Student: The target is a HutD family protein from Chloroflexota: MQLEAFTAGGIASGAVEATWSPRDDLESEQPFDLDGTTWYPLAGGAAERRGRVHLEPDELLVLCSDEQELPIHSAWHPVELDLGPYRITGELPTLPGFDPGRALSRPGGPFILIRDVRLELLARPDAGRVERPHALVNRYAVERVAADIDLGHFFPGALFLSASGRPLS

The starting antibody Fv, with heavy (HC) and light (LC) chains each numbered sequentially, is: VH: QVQLVQSGAEVKKPGSSVKVSCKASGGTSDNIAISWVRQAPGQGLEWMGGIVPSHDFTNYAQKFQGRVTITADESTSTAYMELSSLRSEDTAVYYCARLLIDIDAPVPEVWGQGTTVTVSS VL: QSVLTQPPSVSEAPRQRVTISCSGSSSKFRSYIVNWYQQLPGKAPKLLIYYNDERASGVSDRFSGSKSGTSASLAISGLQSEDEADYYCAATPRYEFLIVFGGGTQLTVL

Tutor: None of these binders has been made or tested; all structures and binding effects are predictions.

Student: The first step puts leucine in place of HC Ile103, alanine in place of HC Asp104 and leucine in place of LC Arg94. The HC pair only graze the target; the arginine salt-bridges target Glu27 and hydrogen-bonds to the Gly108 and Phe111 backbone. Help, hindrance or neither?

Tutor: A predicted hindrance. No reliable pose emerges, so the cause is unclear.

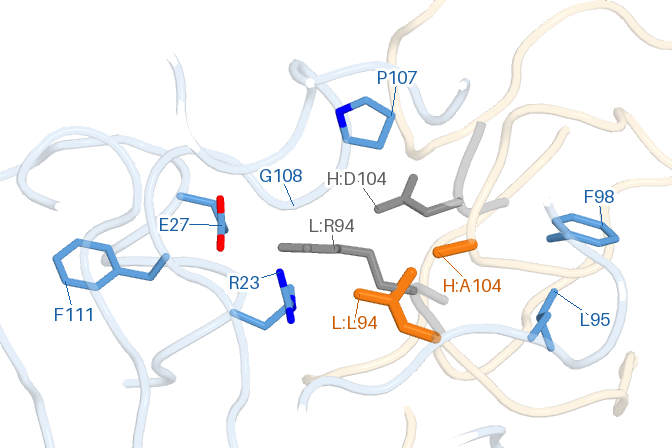
Leucine at LC 94 and alanine at HC 104 near target Glu27 and Gly108, with old side chains gray, new ones orange and target residues blue. Here and below, any dashes link polar atoms that lie close in one sampled model; only those that persist from model to model count as bonds in the text.

Student: Next come valine in place of HC Ile32, glycine for HC Ala33, arginine for HC Phe57 and glutamine for LC Arg30. The first two make glancing contacts, Phe57 rests on target His73 and Pro96, and Arg30 pairs with target Asp25. Better, worse or the same?

Tutor: Far worse than the baseline, by prediction, with no trustworthy pose. Charged arginine may suit that ring-lined patch poorly.

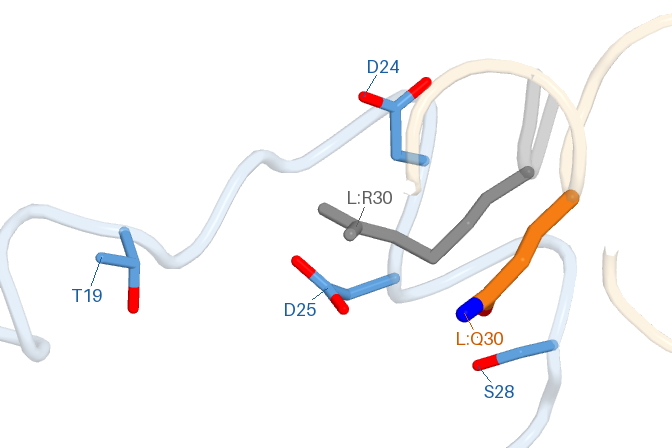
Glutamine at LC 30 near target Asp24 and Asp25.

Student: Any penalty from serine in place of HC Phe57, glutamate for LC Tyr51, and tyrosine for both LC Asp53 and LC Glu96? Tyr51 hydrogen-bonds to the backbone of target Arg106 and Gly108, Asp53 salt-bridges Arg106, and Glu96 brushes Pro71 and Leu95.

Tutor: Yes, a large predicted penalty, and the pose is uncertain. Removing two aromatic contacts may be responsible.

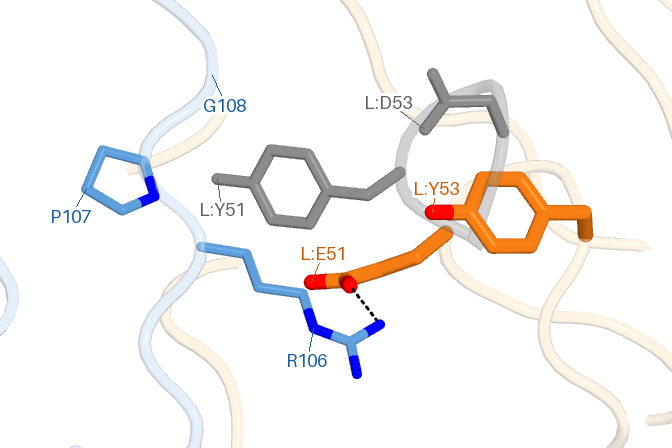
Glutamate at LC 51 and tyrosine at LC 53 near target Arg106 and Pro107.

Student: Your verdict on asparagine in place of HC Ile32, tryptophan for HC Phe57 and lysine for LC Ser31, which hydrogen-bonds to target Asp24?

Tutor: A major hindrance, as modelled, without a dependable pose. Lysine could be unwelcome near target Arg23, though nothing isolates it.

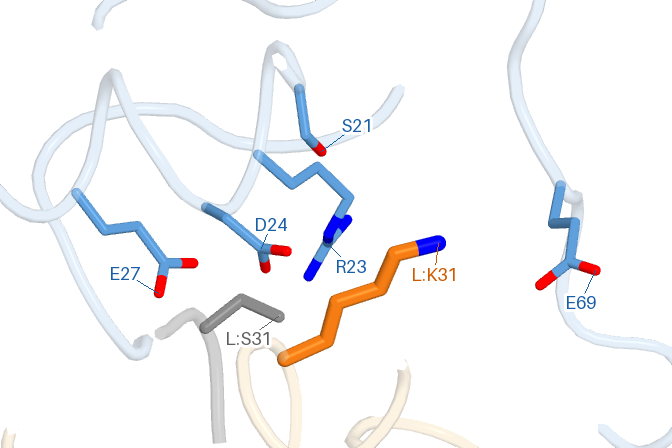
Lysine at LC 31 near target Arg23 and Asp24.

Student: How about lysine in place of LC Arg94, histidine for LC Tyr95 and asparagine for LC Phe97? Tyr95 lies against target Pro71, Pro93 and Leu113; Phe97 skims Leu95.

Tutor: Predicted binding is worse, with no clear placement. That largely nonpolar patch may prefer tyrosine to the smaller histidine.

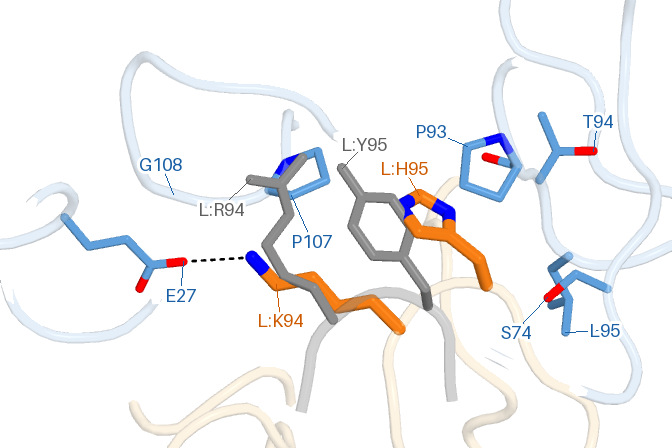
Histidine at LC 95 and lysine at LC 94 near target Pro93 and Glu27.

Student: Any cost to leucine in place of HC Phe57, glycine for HC Pro106, aspartate for LC Ser27 and tyrosine for LC Arg94? The proline grazes target Leu95, the serine target Asp24.

Tutor: None predicted, and no bonus either. Leucine keeps the Pro96 contact, and tyrosine meets target Arg23. Salt bridges to target Asp25, Glu27 and Glu69 vanish, while HC Asp104 gains one to Arg106. The lost bridges seem dispensable, perhaps because water competes for exposed charges.

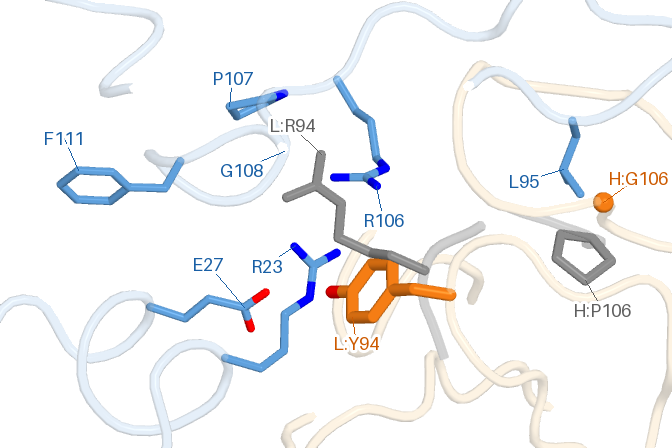
Tyrosine at LC 94 and glycine at HC 106 near target Arg23 and Leu95.

Student: Do tyrosine in place of LC Arg30, aspartate for LC Tyr51 and tryptophan for LC Tyr95 help or hinder? These sit at target Asp25, Pro107 and Pro93, respectively.

Tutor: They are expected to hinder, and no convincing pose forms. Aspartate may lack Tyr51's reach, or tryptophan may crowd its site.

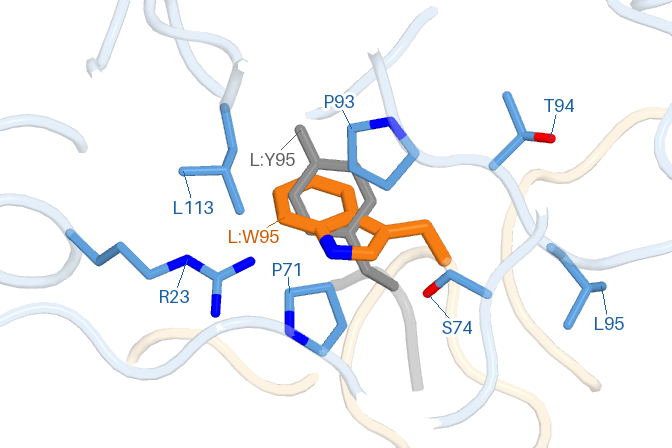
Tryptophan at LC 95 near target Pro71 and Pro93.

Student: How does the baseline compare with leucine in place of HC Phe57, valine for HC Ile103 and threonine for LC Asp53, a partner of target Arg106?

Tutor: About the same in predicted binding. Leucine covers target His73 and Pro96. Valine nestles against Phe98 and Phe154, its backbone bonding to Leu95. Threonine loses contact, so that salt bridge is either minor or compensated.

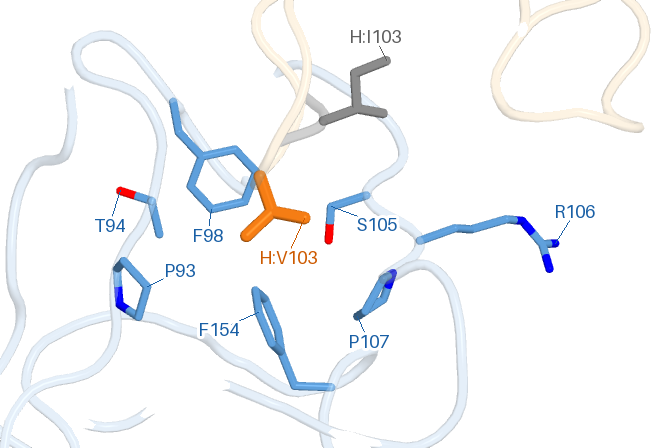
Valine at HC 103 near target Phe98 and Phe154, with the old binder laid onto the new pose.

Student: Any penalty from tyrosine in place of both HC Ile32 and HC Phe57, with glycine for LC Arg30? They border target Gly97, His73 and Asp25, respectively.

Tutor: None; it's a predicted bonus, and this becomes the baseline. Tyr57 keeps the ring packing and adds a hydrogen bond to target His73, plausibly outweighing the lost Asp25 bridge. Tyr32 makes no lasting contact, and Gly30 hardly any. No swap can take sole credit.

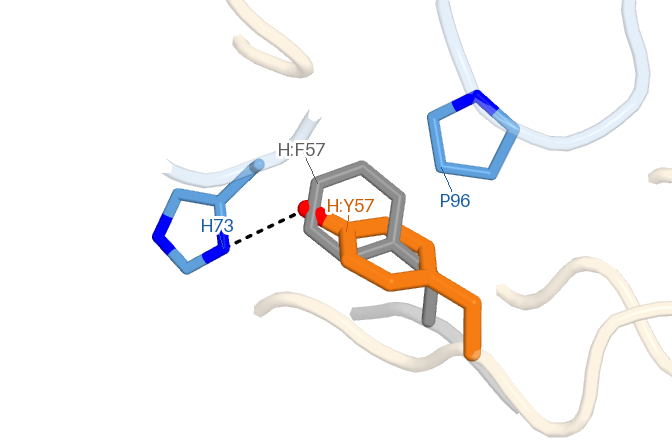
Tyrosine at HC 57 beside target His73 and Pro96.

Student: Your verdict on tryptophan in place of HC Tyr57, tyrosine for HC Leu100, leucine for LC Glu54 and phenylalanine for LC Glu96? Leu100 touches target Arg102 and Leu104, Glu54 salt-bridges Arg106, and Glu96 grazes Leu95.

Tutor: Neither help nor hindrance, as computed. Tyr100 bonds to the target's Leu104 backbone and Phe96 packs against Pro71 and Ile72, perhaps offsetting the lost salt bridge and Tyr57's hydrogen bond. Tryptophan still covers His73 and Pro96, so it can fit here.

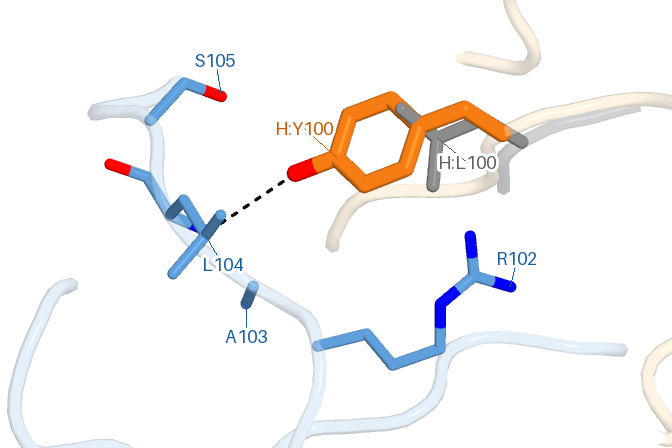
Tyrosine at HC 100 near target Arg102 and Leu104.

Student: Better or worse with isoleucine in place of HC Tyr57, leucine for HC Ile101 and glutamate for LC Ser31? Ile101 lies against target Leu95, Gly97 and Phe98; Ser31 now touches Arg23.

Tutor: Far worse, the predictions say, with no settled pose. Isoleucine and leucine branch differently, which may matter in a snug site, but any of the three could be responsible.

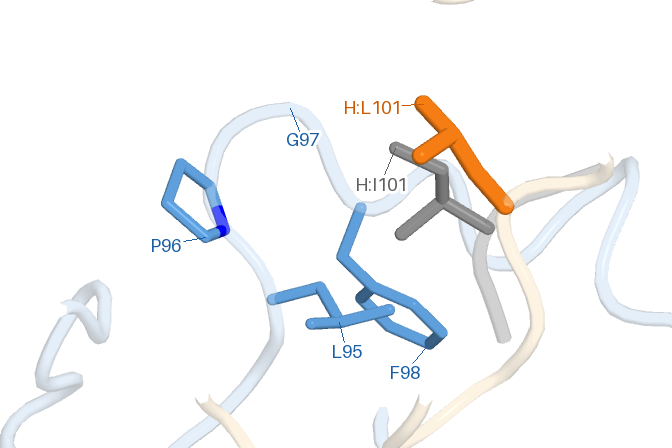
Leucine at HC 101 near target Leu95 and Phe98.

Student: Any cost to aspartate in place of HC Asn31, tyrosine for HC Val52 and histidine for LC Tyr95? Asn31 brushes target Asp99 and Arg102, Val52 touches Pro96, and Tyr95 meets Pro71 and Pro93.

Tutor: Yes, a heavy predicted cost, with the pose unresolved. Asp99 might repel aspartate, tyrosine might overfill valine's space, and histidine again accompanies a loss.

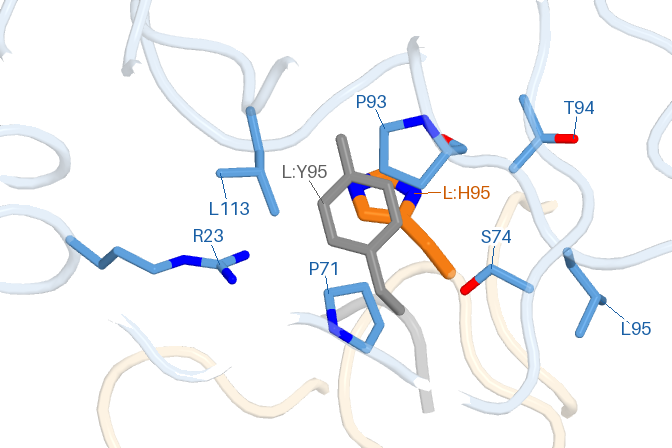
Histidine at LC 95 near target Pro71 and Pro93.

Student: What about glutamate in place of HC Asp104, methionine for HC Pro108, serine for LC Thr92 and proline for LC Arg94? Asp104 skims target Leu95 and Gly108, Arg94 pairs with Glu27, and the others have no steady contact.

Tutor: A predicted help, and the new baseline. Glu104 packs against target Pro107 and hydrogen-bonds to the Gly108 backbone, probably thanks to its extra carbon. Pro94 merely grazes Pro71, while Met108 and Ser92 stay clear. Neighbouring HC Asp102 and Ile103 gain packing on target Leu104 and Ser105, so the whole loop may sit better.

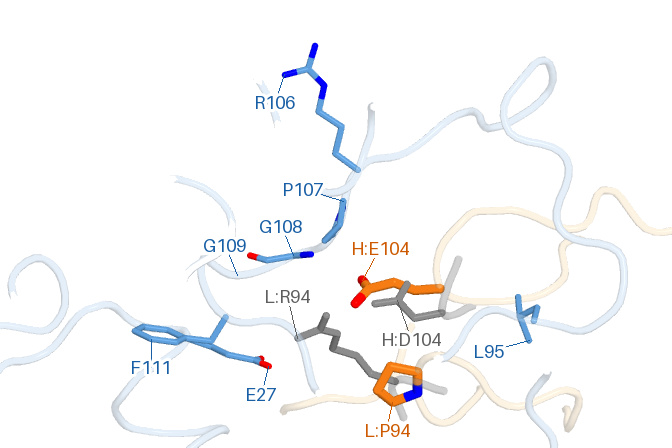
Proline at LC 94 and glutamate at HC 104 near target Glu27, Pro107 and Gly108.

Student: Now serine in place of HC Asn31, tyrosine for HC Asn59, proline for HC Ile103 and arginine for LC Tyr51. Asn31 grazes target Asp99, Asn59 hydrogen-bonds to His73, Ile103 sits among Phe98, Pro107, His153 and Phe154, and Tyr51 holds the Arg106 and Gly108 backbone. Better, worse or the same?

Tutor: Much worse, as modelled. Arg51 still bonds to the backbone but brings positive charge beside target Arg106. Tyr59 loses the His73 hydrogen bond, and Pro103 no longer reaches Pro107 or His153. HC Asp102 also loses its backbone bonds to target Leu104 and Ser105. Repulsion and a distorted loop could both contribute.

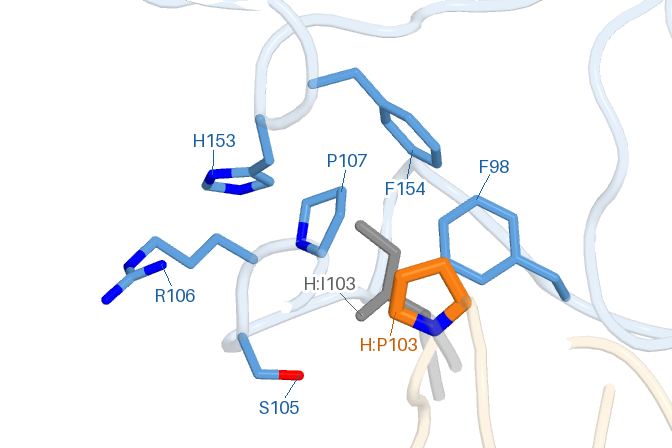
Proline at HC 103 near target Phe98, Arg106 and Phe154.

Student: Any penalty from tyrosine in place of both HC His55 and LC Ser31, with isoleucine for LC Pro94? They contact target Gly97, Arg23 and, faintly, Pro71.

Tutor: None; it's a predicted bonus, and all three stay. Tyr55 spreads across target Ala75, Pro96 and Gly97, whose small or absent side chains probably welcome a broad ring. Tyr31 rests on Arg23, and Ile94 only grazes Pro71. LC Glu96 and Leu98 also gain contacts with target Ile72 and His73, so the credit is uncertain.

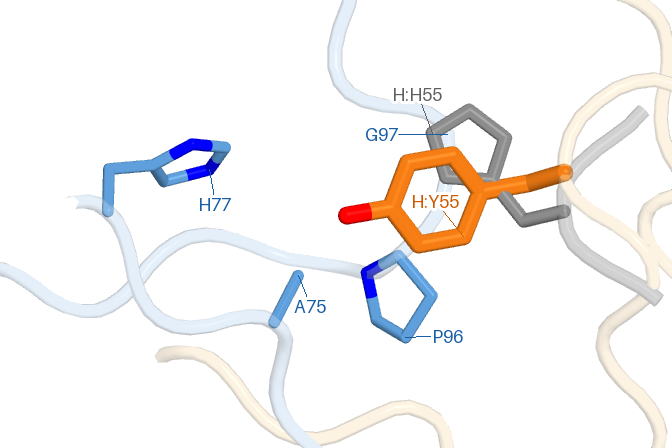
Tyrosine at HC 55 near target Ala75, Pro96 and Gly97.

Student: Which design is best overall?

Tutor: This last one, predicted to bind far better than the start, with a confidently modelled interface: VH: QVQLVQSGAEVKKPGSSVKVSCKASGGTSDNYAISWVRQAPGQGLEWMGGIVPSYDYTNYAQKFQGRVTITADESTSTAYMELSSLRSEDTAVYYCARLLIDIEAPVMEVWGQGTTVTVSS VL: QSVLTQPPSVSEAPRQRVTISCSGSSSKFGYYIVNWYQQLPGKAPKLLIYYNDERASGVSDRFSGSKSGTSASLAISGLQSEDEADYYCAASPIYEFLIVFGGGTQLTVL

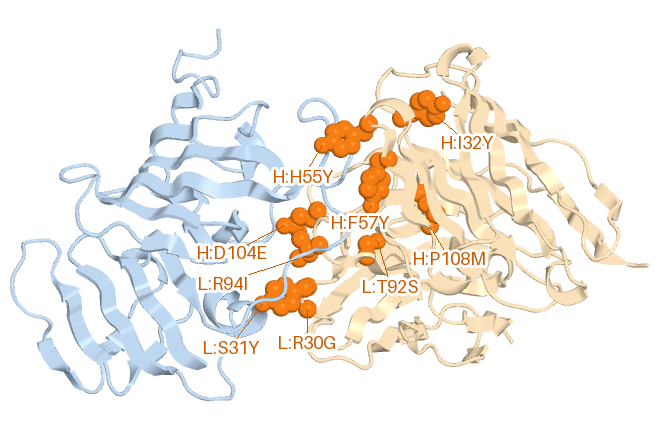
The whole final complex, with the target pale blue, the binder pale orange and side chains that differ from the start as orange spheres.

Student: So what does this target want?

Tutor: The predictions favor nonpolar packing supported by hydrogen bonds to its backbone, though every swap comes bundled with others. HC Ile101 and Ile103 supply branched side chains around target Phe98, while HC Asp102 and Glu104 bond along the stretch from Leu104 to Gly108. Tyrosines at HC 55 and 57 cover target Pro96, and HC Asn59 and LC residues 96 to 98 hold His73.

They also favor keeping LC Tyr51 by target Ser105 and LC Tyr95 by Pro93, since every variant replacing either fares worse. Charge at LC 31 or 51 and proline at HC 103 look best avoided. The salt bridges from LC 30 and 94 appear expendable.